Client: A phenylalanine on one of the target's helices lies in the middle of this site. The target is IMP cyclohydrolase from Methanococcales, possibly just one domain, and the binder is a nanobody.

Target: MYIGRFLVLGKTDEGNPFVTYRVSSRSFPNRVAKVMNDETVAILPKDLEEMFKNPYITYNCVKLVGDVAVATNGSHTDIIADKIKLGLPIRDALSYSLLTMDYEKDDYNTPRIAVVITKDEAYMGYVTDSDVRIKKVELEAGKAYYLSVYEACKITEHQVISVTGKTAEEVTKFVMDYEEFEKPVTAATVLVKDGFKLATI

Starting nanobody: QVQLVESGGALVQPGGSLRLSCAASGFTSDLAILRWYRQAPGKEREWVAGMLKYDGFTSYEDSVKGRFTISRDDARNTVYLQMNSLKPEDTAVYYCNVFISRDYWGQGTQVTVSS

Consultant: That is target Phe52, numbering each chain sequentially rather than by an antibody scheme. Binder Ile33, Arg35, Leu52 and Phe57 are among the residues around it. All structures and outcomes here come from computation, not experiment.

Client: Taking swaps in the binder, is tyrosine 54 to phenylalanine an improvement over the starting design?

Consultant: Yes, a large predicted improvement, and it becomes the running best. In CDR2, the tyrosine rests on target Met36 alone, while phenylalanine also reaches Leu44 and Met51. Shedding the hydroxyl probably lets the ring settle into this greasy patch.

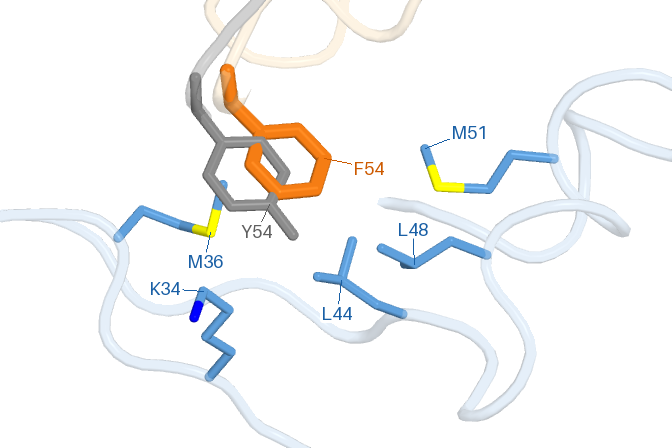
Tyrosine 54 to phenylalanine near target Met36, Leu44 and Met51, with the old side chain gray, the new one orange and target residues blue. Only one of the repeated predictions is pictured each time, with dashes for its possible hydrogen bonds; only those that persist from model to model count as bonds in the text.

Client: Briefly: arginine 35 to isoleucine plus glycine 50 to phenylalanine, and binding?

Consultant: They impair it severely in the prediction. Binder Arg35 lies against target Phe52 and hydrogen bonds to its backbone, while binder Gly50 grazes it. The variant finds no reliable placement, perhaps through a lost bond or crowding.

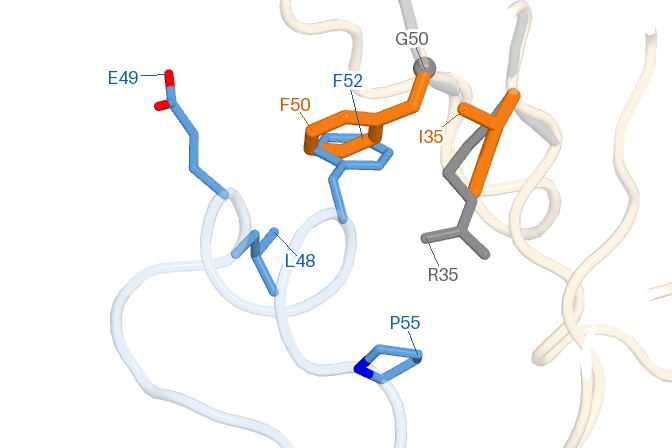
Arginine 35 to isoleucine and glycine 50 to phenylalanine, overlaid on the earlier pose near target Phe52.

Client: Is binding lower or higher after phenylalanine 54 to isoleucine with aspartate 103 to asparagine?

Consultant: Much lower, as modelled. Isoleucine keeps target Met36 but loses Leu44 and Met51, suggesting it lacks the ring's reach. Binder position 103 only brushes target Tyr56 either way.

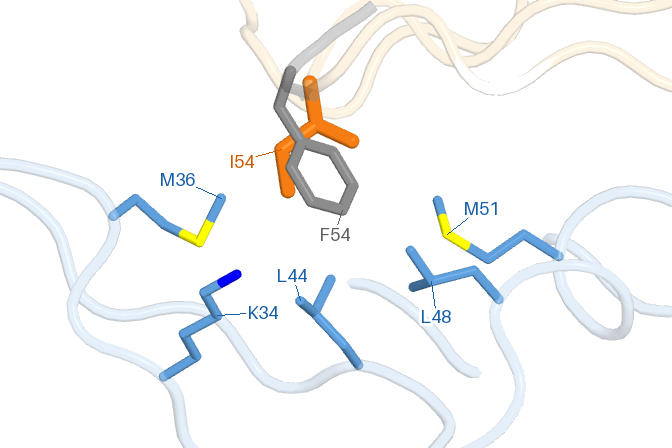
Phenylalanine 54 to isoleucine near target Met36, Leu44 and Met51.

Client: What happens with aspartate 55 to serine and serine 101 to tyrosine?

Consultant: Predicted binding goes up, so both join the running best. In CDR3, serine hardly reaches target Ser75, whereas the larger tyrosine lies against it. Binder position 55 stays marginal to target Leu48. The added packing may help, though neither swap is isolated.

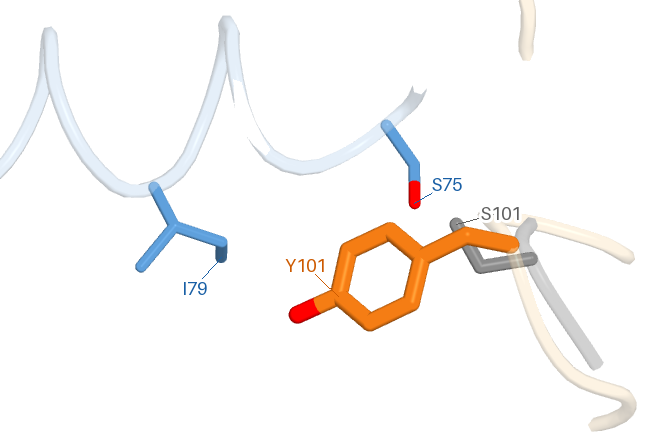
Serine 101 to tyrosine near target Ser75 and Ile79.

Client: Before I order serine 55 to alanine with tyrosine 101 to phenylalanine, do they hurt binding?

Consultant: Yes, computed binding suffers. Binder position 55 still skims target Leu48, and the new ring keeps Ser75 and adds Asp78, so the contacts don't explain the drop. A hydroxyl may suit those polar neighbors better.

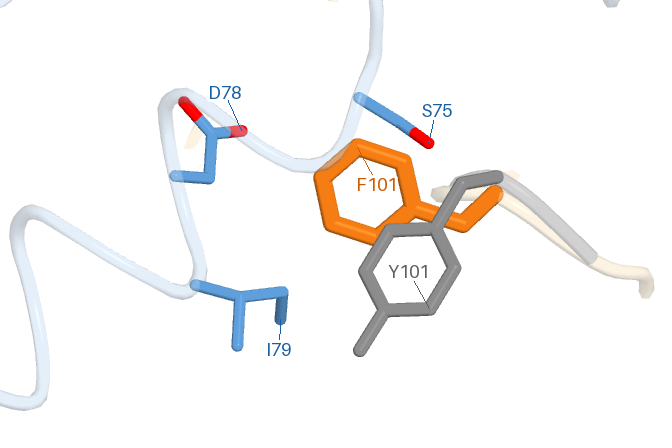
Tyrosine 101 to phenylalanine near target Ser75 and Asp78.

Client: Does isoleucine 33 to phenylalanine with phenylalanine 54 to methionine hurt?

Consultant: Yes, badly by prediction, leaving no dependable pose. In the running best, binder Ile33 fits against target Met51, Phe52 and Pro55, and binder Phe54 against target Met36, Leu44, Leu48 and Met51. Both replacements are hydrophobic, so shape may be the problem.

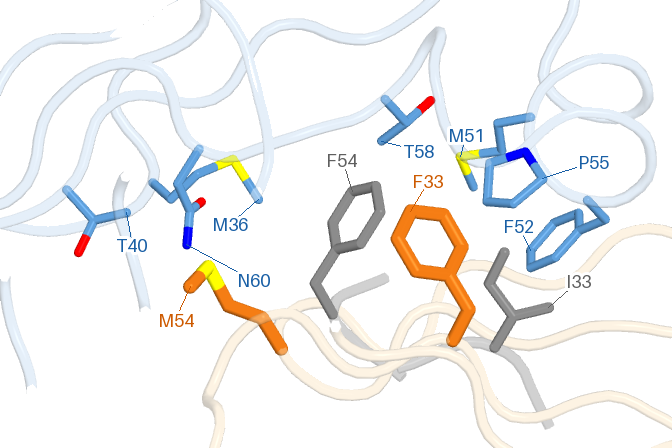
Isoleucine 33 to phenylalanine and phenylalanine 54 to methionine near target Met36, Met51, Phe52 and Pro55.

Client: Is phenylalanine 57 to arginine with isoleucine 100 to valine an improvement over the running best?

Consultant: No, it's predicted to be on par, and neither is kept. Arginine retains target Leu48 and Glu49, forming a salt bridge with the latter, but gives up Phe52. The charge pair may offset lost packing. Binder position 100 has no lasting contact either way.

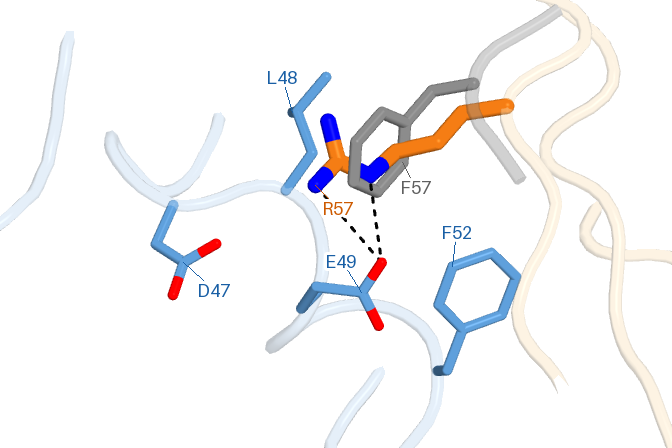
Phenylalanine 57 to arginine near target Leu48, Glu49 and Phe52.

Client: Briefly: leucine 31 to phenylalanine plus threonine 58 to glutamine?

Consultant: They impair predicted binding. The CDR1 leucine sits on target Ala42 and Tyr59; the ring leaves them for Met36, perhaps being too bulky. Binder Tyr101 also loses target Ser75, while binder position 58 remains peripheral.

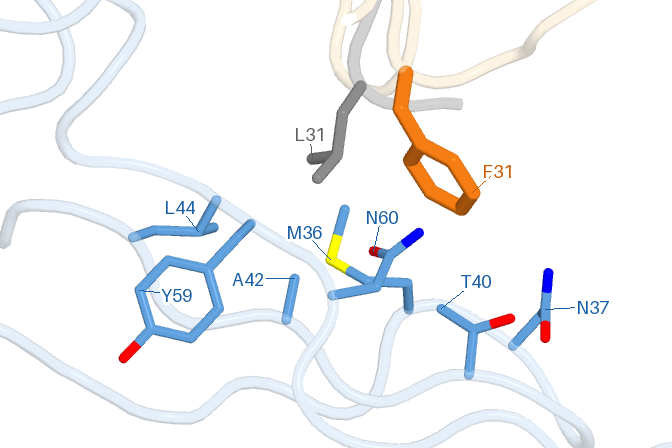
Leucine 31 to phenylalanine near target Met36, Ala42 and Tyr59.

Client: Lower or higher after serine 59 to leucine with phenylalanine 99 to isoleucine?

Consultant: Far lower, computationally. Leucine still touches target Glu49 and Phe52 but cannot make serine's hydrogen bond to Glu49. Isoleucine keeps target Pro55 and loses Tyr56, and binder Arg35 lets go of target Phe52. Any of these could contribute.

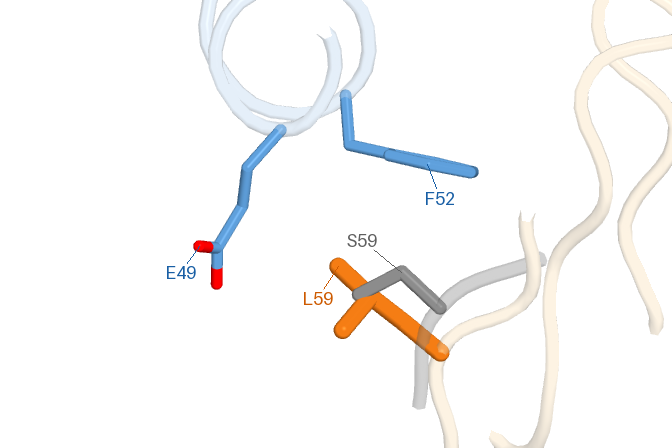
Serine 59 to leucine near target Glu49 and Phe52.

Client: What happens with leucine 31 to phenylalanine alongside phenylalanine 57 to methionine?

Consultant: Expected binding falls sharply. This time the ring at 31 keeps target Ala42 and Tyr59 and adds Leu44 and Asn60. However, target Phe52 loses packing from binder positions 57 and 35. More contact in one place need not mean a better overall fit.

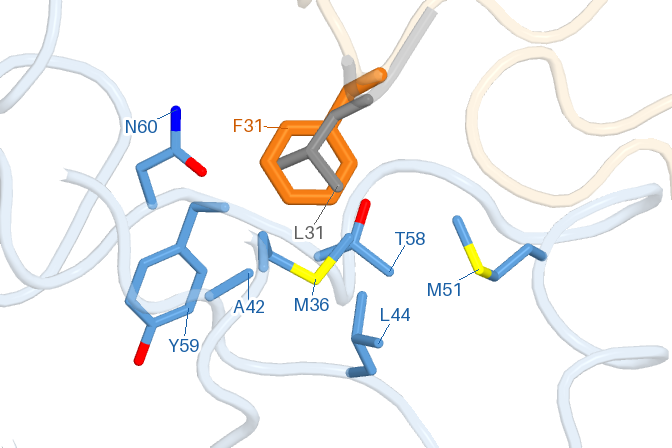
Leucine 31 to phenylalanine near target Ala42, Leu44, Tyr59 and Asn60.

Client: Before I order aspartate 30 to threonine with leucine 31 to lysine, is there any harm?

Consultant: Yes, modelled binding suffers greatly. Position 30 loses a faint touch on target Asn37, and lysine trades target Ala42 and Tyr59 for Asn60. A charge probably suits leucine's niche poorly. Binder Phe54 also slips off target Met51.

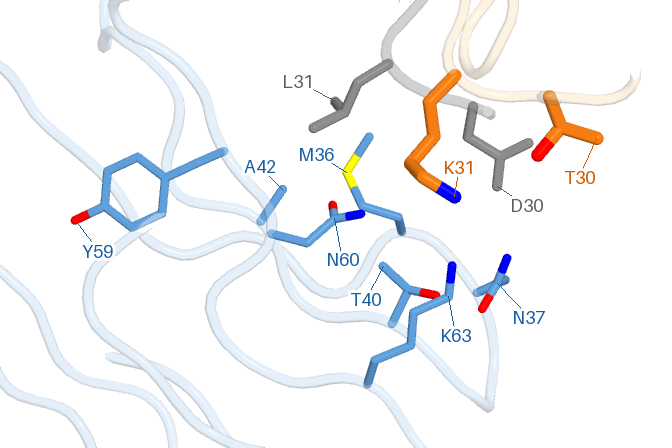
Aspartate 30 to threonine and leucine 31 to lysine near target Asn37, Ala42, Tyr59 and Asn60.

Client: Does glycine 50 to leucine with phenylalanine 99 to isoleucine hurt?

Consultant: Yes, the predicted loss is large, with no trustworthy pose. Leucine adds bulk beside target Phe52, and isoleucine removes the ring covering target Pro55 and Tyr56. Either could be responsible.

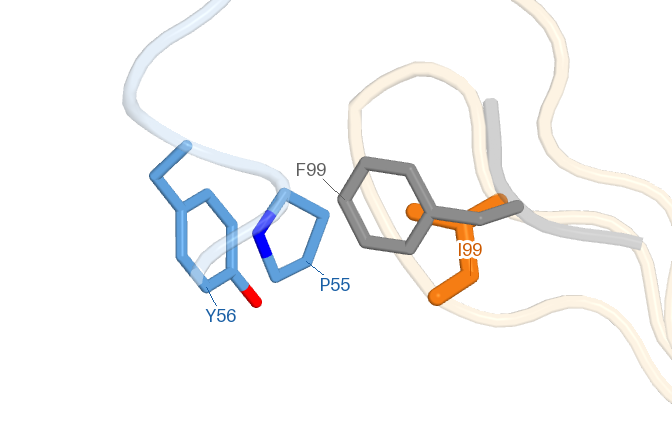
Phenylalanine 99 to isoleucine near target Pro55 and Tyr56.

Client: Does aspartate 30 to serine with phenylalanine 54 to arginine improve on the running best?

Consultant: No, it's a big step backward in the prediction, and the placement is uncertain. Binder Asp30 only grazes target Asn37, so the likelier cause is bringing a charge to the target's oily Met36, Leu44, Leu48 and Met51.

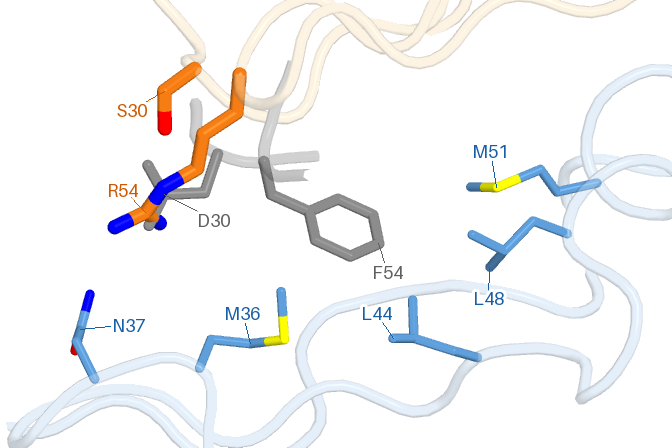
Aspartate 30 to serine and phenylalanine 54 to arginine near target Met36, Asn37, Leu44 and Met51.

Client: Briefly: leucine 31 to glycine plus phenylalanine 57 to tryptophan?

Consultant: They strongly impair computed binding, and no convincing pose emerges. Glycine removes the side chain resting on target Ala42 and Tyr59, while tryptophan may crowd target Leu48, Glu49 and Phe52.

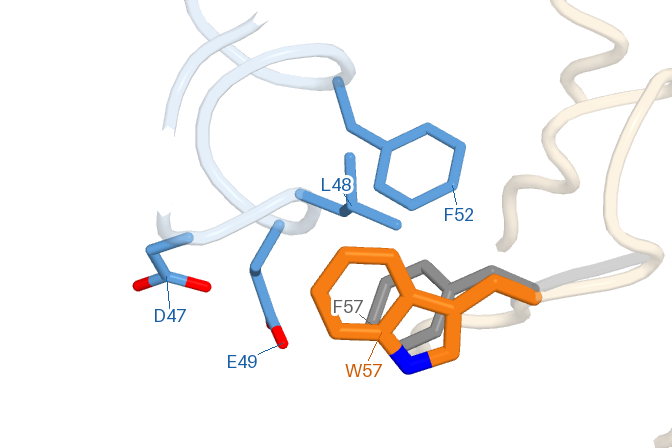
Phenylalanine 57 to tryptophan, overlaid on the earlier pose near target Leu48, Glu49 and Phe52.

Client: Lower or higher after leucine 31 to serine with phenylalanine 54 to leucine?

Consultant: Much lower by prediction, and the binder shifts. Serine hydrogen bonds to target Asn60 instead of covering Ala42 and Tyr59. Leucine 54 keeps target Met36 but exchanges Leu44, Leu48 and Met51 for Asn37 and Thr40. Shrinking both side chains seems to loosen their hydrophobic grip.

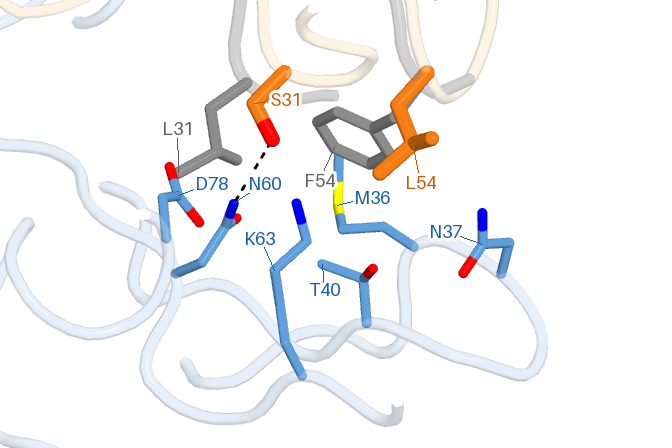
Leucine 31 to serine and phenylalanine 54 to leucine near target Met36, Asn37, Thr40 and Asn60, with the old binder overlaid on the new pose.

Client: What happens with leucine 52 to methionine and phenylalanine 57 to isoleucine?

Consultant: Predicted binding drops steeply, without a credible pose. Binder Leu52 nestles among target Leu48, Met51 and Phe52, next to binder Phe57. Reshaping both may spoil that fit, but their effects can't be separated.

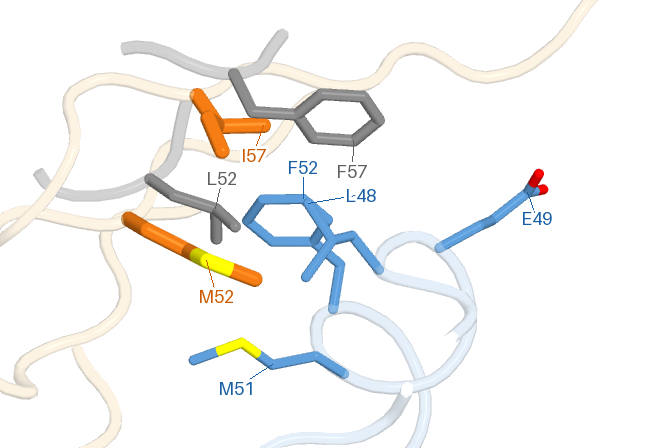
Leucine 52 to methionine and phenylalanine 57 to isoleucine near target Leu48, Met51 and Phe52.

Client: Before I order arginine 35 to tryptophan with phenylalanine 57 to valine, do they hurt?

Consultant: No, they're predicted to help, and both enter the running best. Tryptophan stays against target Phe52 without arginine's backbone bond. Valine keeps Phe52 but releases target Leu48 and Glu49. Binder Ser59 also loses Glu49, while binder Leu31 gains target Thr58. Aromatic packing might outweigh the losses, though the contacts alone don't show why.

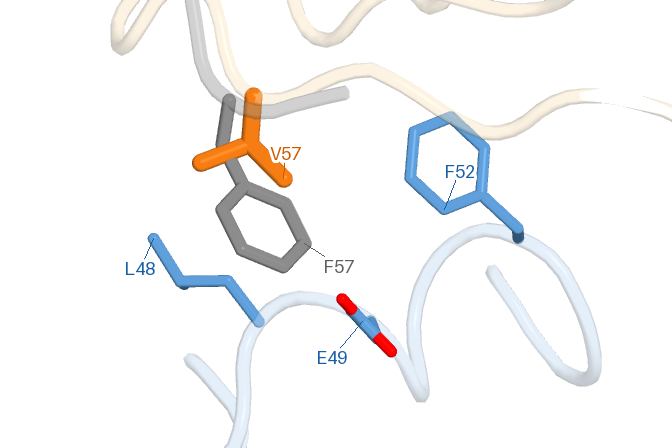
Phenylalanine 57 to valine near target Leu48, Glu49 and Phe52.

Client: Does leucine 31 to valine with serine 59 to aspartate hurt?

Consultant: Yes, it hurts modelled binding. Leucine now spans target Ala42, Thr58, Tyr59 and Asn60; the shorter valine reaches only Thr58. Aspartate keeps serine's contact with target Phe52 but may be repelled by nearby Glu49.

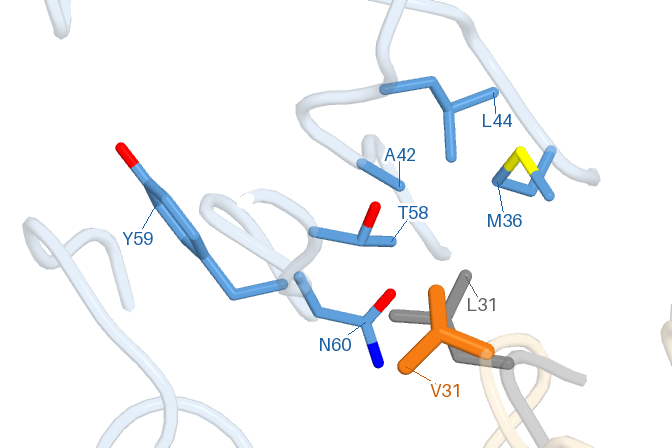
Leucine 31 to valine near target Ala42, Thr58, Tyr59 and Asn60.

Client: Which design is best overall?

Consultant: The one carrying tryptophan 35, phenylalanine 54, serine 55, valine 57 and tyrosine 101. It is predicted to bind far better than the start, with a confidently modelled interface.

Final nanobody: QVQLVESGGALVQPGGSLRLSCAASGFTSDLAILWWYRQAPGKEREWVAGMLKFSGVTSYEDSVKGRFTISRDDARNTVYLQMNSLKPEDTAVYYCNVFIYRDYWGQGTQVTVSS

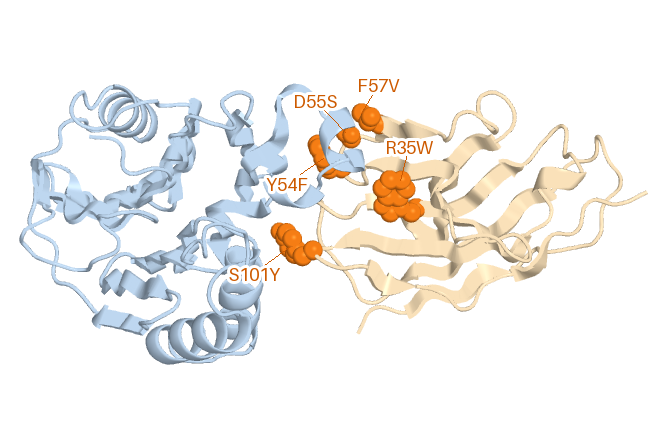
The final complex, with the target pale blue, the binder pale orange and side chains that differ from the start as orange spheres.

Client: So what does this target want from a binder?

Consultant: The predictions favor closely fitted hydrophobic side chains. The clearest case is phenylalanine at binder 54, against target Met36, Leu44, Leu48 and Met51. Target Phe52 is surrounded by binder Ile33, Trp35, Leu52, Val57 and Ser59, with position 57 allowing some variety. Binder Leu31 suits target Ala42 and Tyr59, and binder Phe99 covers target Pro55 and Tyr56. At the polar edge, binder Tyr101 lies on target Tyr59, Ser75 and Asp78, hydrogen bonding to Asp78 in the final model.

Since most swaps come in pairs, the warnings are less certain. The predictions discourage bulk at binder 50, charge at 31 or 54, resizing Leu31, and giving up the ring at 54 or 99.